The bacterial enzyme ribose 1,5-bisphosphate phosphokinase posed a mixed chemical problem. Its site offered a strand edge with backbone groups available for hydrogen bonding, next to a hydrophobic surface bordered by arginines, and an 84-residue minibinder had to accommodate both. Nothing here was measured: all structures and outcomes came from computational prediction.

The target sequence was: MSAPGTLDQANGVASAPAEPIGPGRLVLVVGPSGAGKDTLIEAARQRLAGDERVLFPSRVVTRPPSAAEANAEVDVATFATLARIGGFALSWSAHGHDYGIPVAIDHLLREGRTVVCNVSRSILDAARRRYQSVIVVEITAPPAVLAARVAAR

The starting binder was: MARRHRRIRLFEYSPEELALIPDPELRRRLEEYGNQTYTDIIIAAALGEDINPEDYAPPDWAAELGDAGYSVVIEDNADYREAA

Backbone model:
């Protein structure tokens, strides 16, 4: 009979293999809301259009209460089913929504391709455990020095 | 198990700090510089190219506002962790 502790469903992501997944690069863009992360990723996607070495997968996001758009929107029940069957490589919750990165990125990274995603900083440790090469691009505000310099003039 | 992780920190003026700049042309130039420079860095990271911070130094017209406003710091460390 199955042992209860052998299931990896507790985190809502697919089971990690014994060896970290590579040699492809996972580029994770993180930063506070309003830091322009999606604008930067979209600009990179457009400039790399047609380069099959680099992929920009859609995130799976639970449907908002309003008609707001997200990448690949699903309802809460569908998201929960995908999580239970190992459909996500990475997953997090923020602002009343659940987010997942499709487990299909593991195949792309095994092929040596690059994947670029906007993610929460909360999953960076999980990503570093799962993957061989993780490049975190962290966009952050500098220390609040601009006001002091403008005032000193 | 050979993990090769990297962290690239990109400093960008916040909307609140940009609002402190009264000259709208300077605000536009700073936003444009940040967008171009940081997109280039994401592309270089995605393509596995070397990223040298000296290649992304702020332009001279921005230097009086503080170099830290748009700067690049690279941390090559396999042991990165979130605060406990």

The binder laid a strand along target residues Val134 to Thr140 and set its second helix against the target helix carrying Leu40 to Leu48. In each trial, a script mutated the best binder so far, which we will call the reference.

## Trial 1: positions 13, 20, 38 and 69

The variant with lysine in place of Tyr13, methionine in place of Leu20, phenylalanine in place of Tyr38 and alanine in place of Gly69 showed essentially unchanged predicted binding. Positions 13 and 20 lost their packing, while the ring at 38 kept target Leu40 and added Ile139, perhaps compensating. The starting design remained the reference.

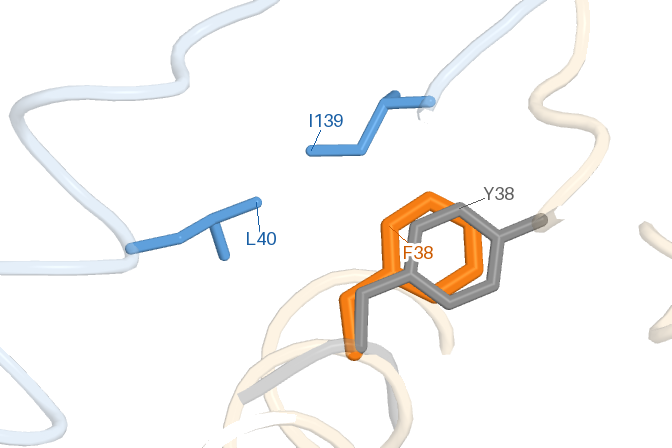
Phenylalanine in place of Tyr38, with the old side chain gray, the new one orange and target Leu40 and Ile139 blue. Only one of the repeated predictions is pictured each time, with dashes for its possible hydrogen bonds; the text follows the consensus of the predictions, so the two can differ.

## Trial 2: positions 12 and 69

With glycine in place of Glu12 and valine in place of Gly69, predicted affinity moved upward. Gly12 kept the backbone hydrogen bond to target Thr140 but gave up packing against Ile139, and Val69 found no steady partner. The contacts did not explain the gain. Both mutations entered the reference.

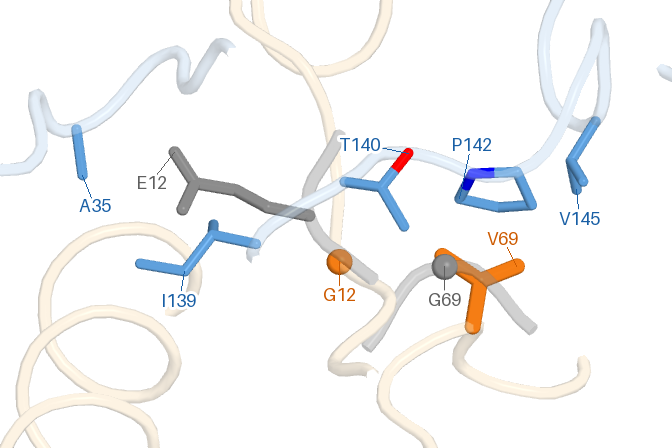
Glycine in place of Glu12 and valine in place of Gly69, with target Ile139, Thr140 and Pro142.

## Trial 3: positions 67 and 70

The variant with alanine in place of Asp67 and phenylalanine in place of Tyr70 was expected to bind less tightly than the reference. Asp67 had grazed target Arg149, so a weak charge attraction may have been lost. Neither ring at 70 engaged the target steadily.

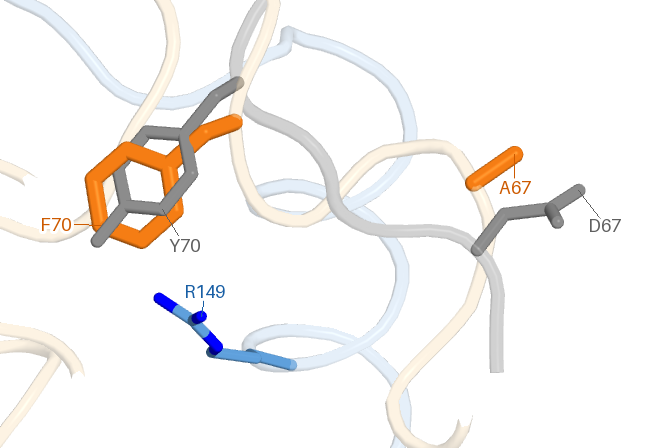
Alanine in place of Asp67 and phenylalanine in place of Tyr70, with target Arg149.

## Trial 4: positions 12, 20, 45 and 48

Bearing alanine in place of Gly12, phenylalanine in place of Leu20, threonine in place of Ala45 and serine in place of Gly48, the binder was predicted to bind far less strongly. Thr45 reached target Val137, but the binder shifted and position 12 lost its backbone bond to target Thr140. Enlarging several small residues may have spoiled the fit.

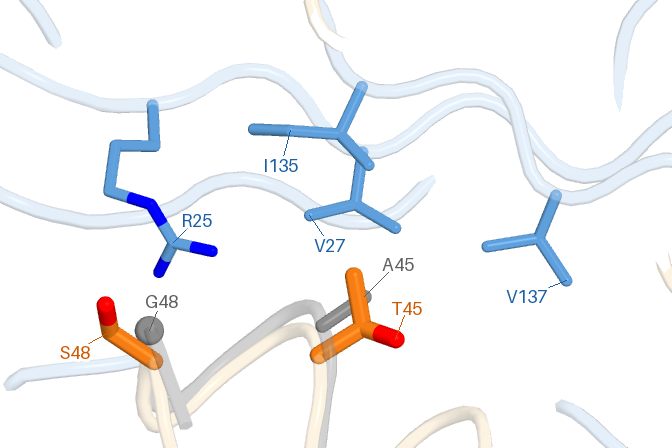
Threonine in place of Ala45 and serine in place of Gly48, with target Arg25, Val27, Ile135 and Val137.

## Trial 5: positions 13 and 70

With proline in place of Tyr13 and phenylalanine in place of Tyr70, the modelled hold on the target tightened, and both were carried forward. Pro13 kept the packing against target Leu146, Phe70 again lacked a steady partner, and binder His5 gained target Ser133. Proline restricts the backbone and may have steadied the loop following the strand.

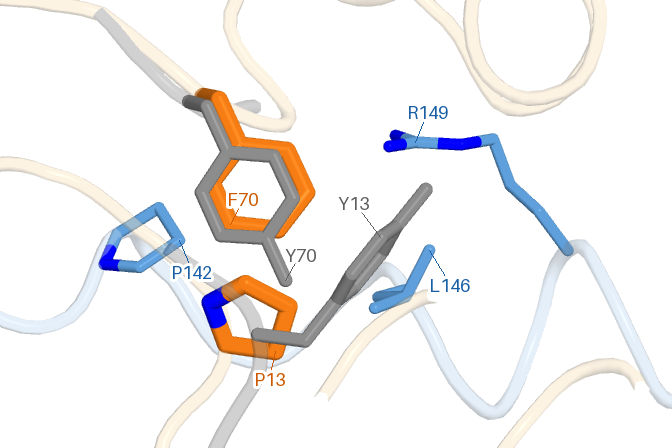
Proline in place of Tyr13 and phenylalanine in place of Tyr70, with target Pro142, Leu146 and Arg149.

## Trial 6: positions 11, 13, 17 and 43

Arginine in place of both Phe11 and Ile43, with tyrosine in place of both Pro13 and Glu17, left a much weaker predicted binder. Arg43 lost target Ala44 and brought positive charge close to target Arg47, a plausible repulsion. Position 13 also lost its contact, so the cause was not isolated.

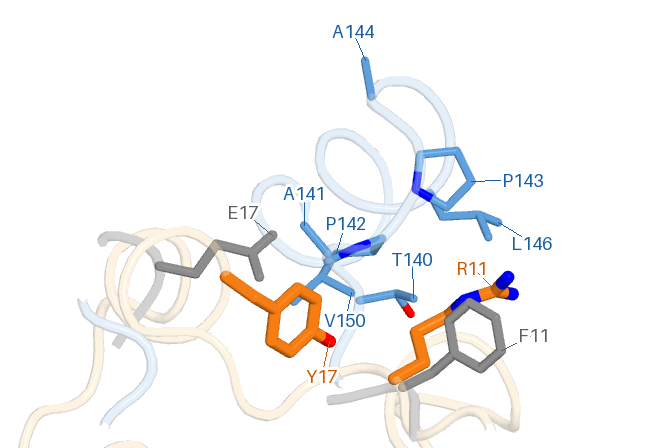
Tyrosine in place of Glu17 and arginine in place of Phe11, with target Thr140, Pro142, Ala144 and Val150.

## Trial 7: positions 1, 6, 26 and 64

The variant with glutamine in place of Met1, glutamate in place of Arg6, alanine in place of Leu26 and phenylalanine in place of Glu64 showed far poorer computed binding. Glu6 preserved the strand's backbone bonds but no longer covered target Ile135, and Ala26 lost target Val150. Reduced hydrophobic burial may have contributed.

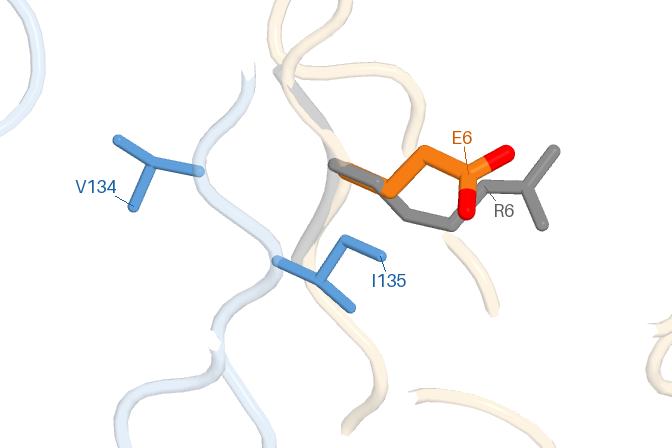
Glutamate in place of Arg6, with target Val134 and Ile135.

## Trial 8: positions 11 and 67

With serine in place of Phe11 and tyrosine in place of Asp67, predicted affinity moved downward. Serine hydrogen-bonded to target Thr140 where the ring had rested against it, possibly a poor exchange, since water competes for such bonds. Position 67 also lost its light contact with target Arg149.

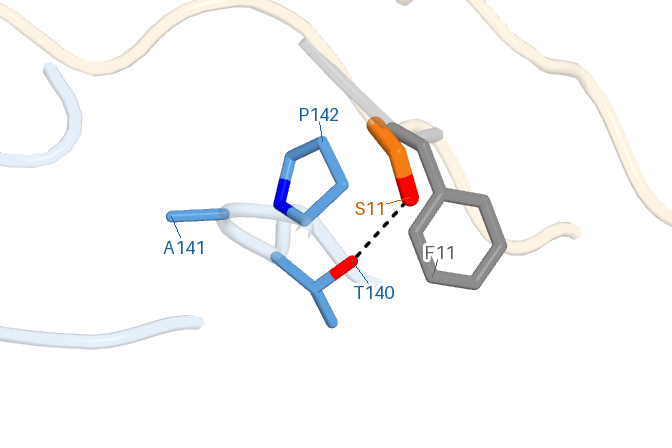
Serine in place of Phe11, with target Thr140, Ala141 and Pro142.

## Trial 9: positions 11 and 45

The variant with leucine in place of Phe11 and phenylalanine in place of Ala45 was expected to bind less tightly than the reference. Leu11 still met target Thr140, while Phe45 traded target Val27 for Ile135. Binder Ile8 lost its own contact with that isoleucine, suggesting that the ring crowded its neighbours.

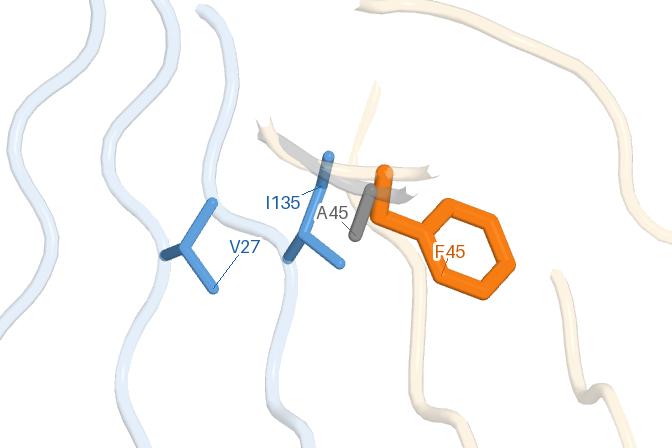
Phenylalanine in place of Ala45, with target Val27 and Ile135.

## Trial 10: positions 46 and 48

Bearing methionine in place of Ala46 and serine in place of Gly48, the binder was predicted to bind much less strongly. Methionine reached beyond target Val54 to Ala44, Leu48, Phe56 and Val116, and serine leaned on target Arg25. However, binder Asn35 and Ala45 lost packing, so the extra bulk may have disturbed the seating of the helix.

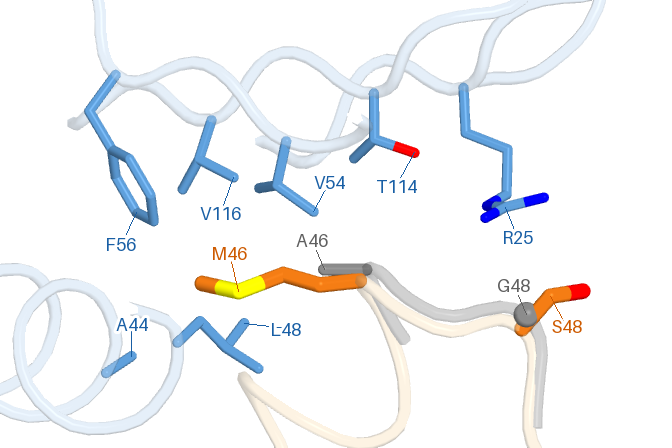
Methionine in place of Ala46 and serine in place of Gly48, with target Arg25, Val54, Phe56 and Val116.

## Trial 11: positions 21 and 64

With aspartate in place of Ile21 and arginine in place of Glu64, the modelled hold loosened sharply. Position 21 lost light contacts with target Leu146 and Val150, position 64 left target Arg153, and the binder shifted. A carboxylate near hydrophobic groups, or arginine near arginine, could have been responsible.

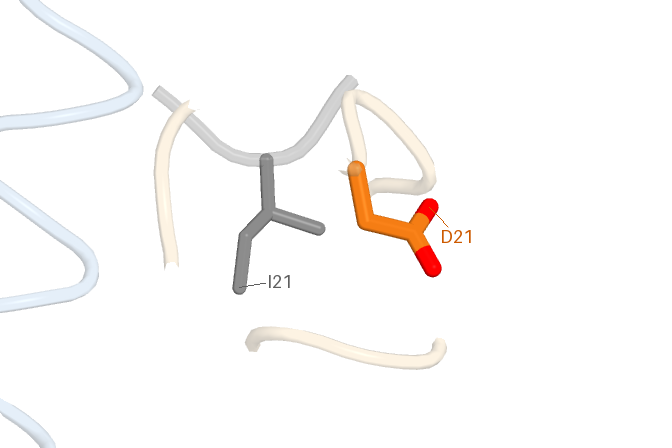
Aspartate in place of Ile21, with the old binder laid onto the new pose and no target residue close enough to draw.

## Trial 12: positions 40 and 43

Glycine in place of Asp40 and leucine in place of Ile43 left a weaker predicted binder. Leucine retained isoleucine's partners, whereas glycine removed the salt bridge to target Arg47. Glycine also tends to destabilize helices, making it the likelier cause.

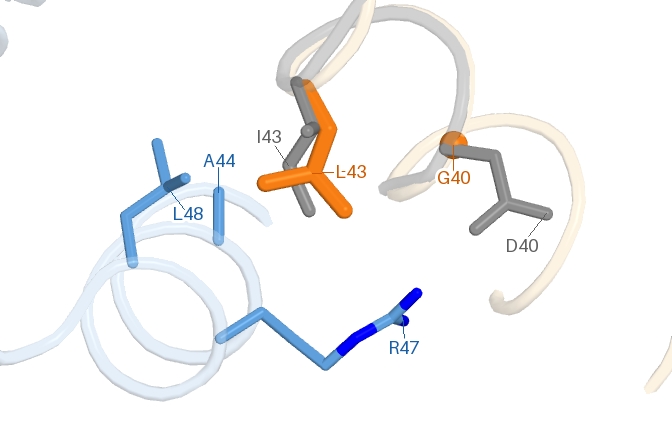
Leucine in place of Ile43 and glycine in place of Asp40, with target Ala44, Arg47 and Leu48.

## Trial 13: positions 8 and 38

The variant with arginine in place of Ile8 and phenylalanine in place of Tyr38 showed far poorer predicted binding. Position 8 lost both its packing against target Ile135 and its backbone bonds to Val136 and Glu138, and the binder moved. Phe38 kept its contacts and had appeared in the neutral first trial, which pointed to the charged arginine as the misfit.

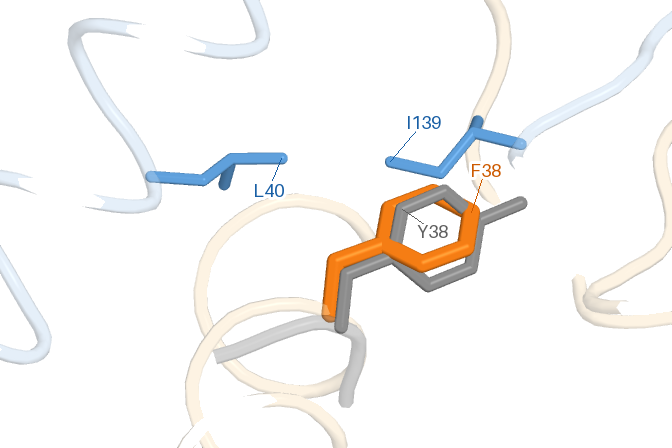
Phenylalanine in place of Tyr38, with target Leu40 and Ile139.

## Trial 14: positions 39 and 47

With leucine in place of Thr39 and threonine in place of Leu47, computed affinity moved downward. Leu39 kept target Ala43 and Ala44 but lost Arg47, while Thr47 still met target Leu48. Binder Asn35 and Ala46 also lost packing, suggesting a less snug helix.

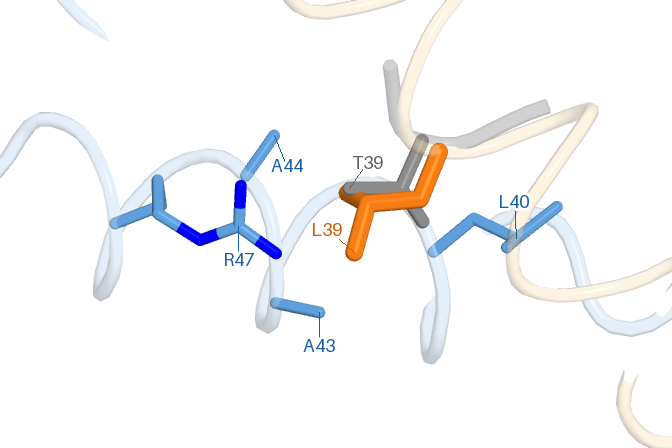
Leucine in place of Thr39, with target Leu40, Ala43, Ala44 and Arg47.

## Trial 15: positions 3 and 20

The variant with tyrosine in place of Arg3 and phenylalanine in place of Leu20 was expected to bind far less tightly than the reference. Arginine had donated hydrogen bonds to the backbone of target Arg128 and Arg129, whereas tyrosine retained only the packing against target Pro20. Since Phe20 kept target Ala147, those lost bonds offered the likelier explanation.

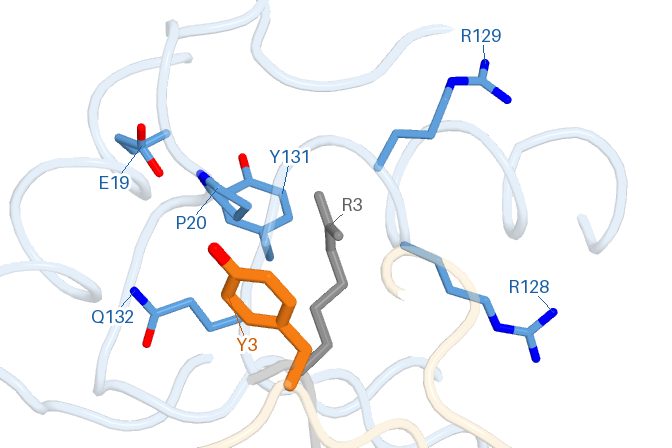
Tyrosine in place of Arg3, with target Pro20, Arg128, Arg129 and Gln132.

## Trial 16: positions 17, 34, 35 and 68

Bearing glutamine in place of each of Glu17, Gly34 and Ala68, and histidine in place of Asn35, the binder was predicted to bind more strongly. Gln17 exchanged packing against target Ala144 for a hydrogen bond to the backbone of Pro142, which binder Gln68 also brushed. His35 kept target Leu40, and binder Glu82 gained a salt bridge to target Arg128. Gln34 had no steady partner but may have stabilized its helix. All four entered the reference, their separate contributions unknown.

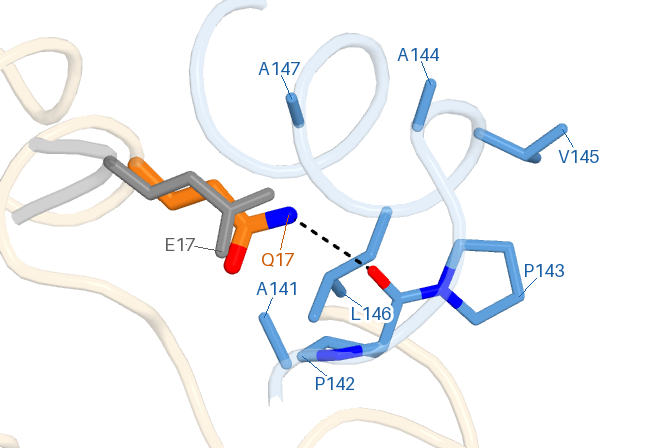
Glutamine in place of Glu17, with target Ala141 through Ala147.

## Trial 17: positions 8, 11, 38 and 46

With arginine in place of Ile8, tyrosine in place of Phe11, lysine in place of Tyr38 and phenylalanine in place of Ala46, the modelled hold loosened greatly. The binder shifted, positions 8 and 11 disengaged, and Lys38 lost target Ile139. Phe46 found new hydrophobic partners, but as with methionine there, wider contact accompanied a poorer design.

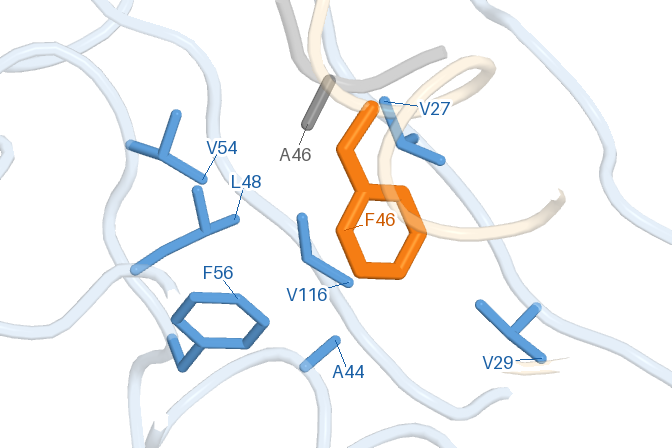
Phenylalanine in place of Ala46, with target Val27, Val29, Val54, Phe56 and Val116.

## Trial 18: positions 4, 9, 69 and 80

Glutamine in place of Arg4, threonine in place of Arg9, leucine in place of Val69 and glutamate in place of Tyr80 left a binder predicted to be about equally good. Position 9 lost its salt bridge to target Glu138, and position 80 left target Arg128. Leu69 kept target Leu146, and new backbone bonds from Gln4 to target Gln132 and Ser133 may have offset the losses. The reference stood.

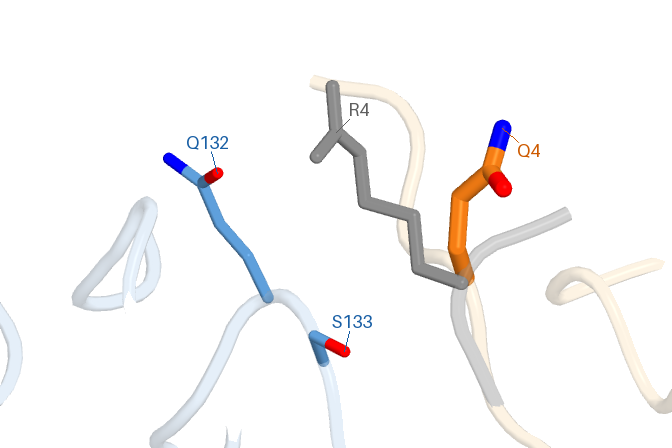
Glutamine in place of Arg4, with target Gln132 and Ser133.

## Trial 19: positions 4, 12, 43 and 69

The variant with asparagine in place of Arg4, aspartate in place of Gly12, valine in place of Ile43 and isoleucine in place of Val69 showed far poorer predicted binding. Asn4 and Asp12 added contacts and Val43 kept the same partners, but Ile69 lost target Leu146 and packing along the second helix rearranged. These changes did not clearly explain so large a decline.

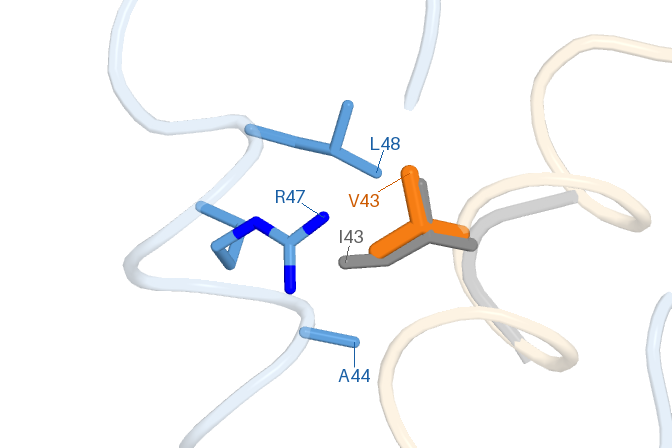
Valine in place of Ile43, with target Ala44, Arg47 and Leu48.

## What the predictions favored

The best design emerged from trial 16 and included the mutations of trials 2 and 5. Its predicted binding was far better than that of the starting design, and its interface was modelled with confidence.

Its sequence was: MARRHRRIRLFGPSPEQLALIPDPELRRRLEEYQHQTYTDIIIAAALGEDINPEDYAPPDWAAELGDQVFSVVIEDNADYREAA

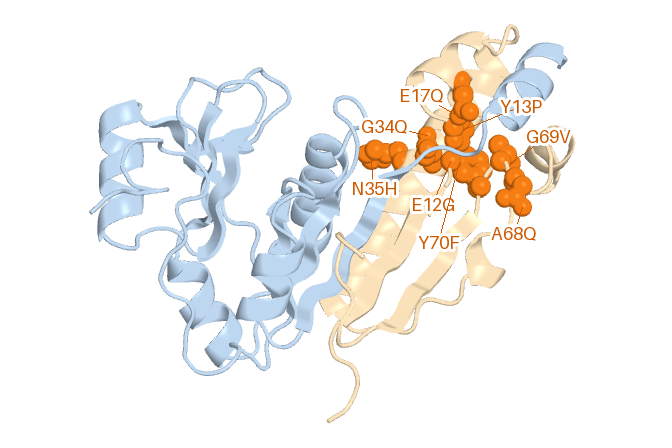
The whole final complex, with the target pale blue, the binder pale orange and side chains that differ from the start as orange spheres.

Because mutations always came in groups, the preferences at single positions remained inferences. The predictions favored a binder strand, from His5 through to Gly12, bonded along target Val134 to Thr140. Hydrophobic Ile8 and Leu10 and aromatic Phe11 supplied packing, Arg6 covered target Ile135, and Arg7 paired with target Glu138, whereas Arg9 seemed replaceable. Arginine appeared preferable at 3, and glycine and proline at 12 and 13. Farther along, Gln17 offered a hydrogen bond donor to the target backbone.

On the binder's second helix, the predictions favored an aromatic ring at 38 against target Leu40 and Ile139, threonine at 39, an acid at 40 facing target Arg47, hydrophobic side chains at 42, 43 and 47, and small alanines at 45 and 46. They argued against charge at binder positions 8, 21 and 43, against removing the acids at 40, 64 and 67, and against bulk at 45 and 46, even when a larger side chain touched more of the target.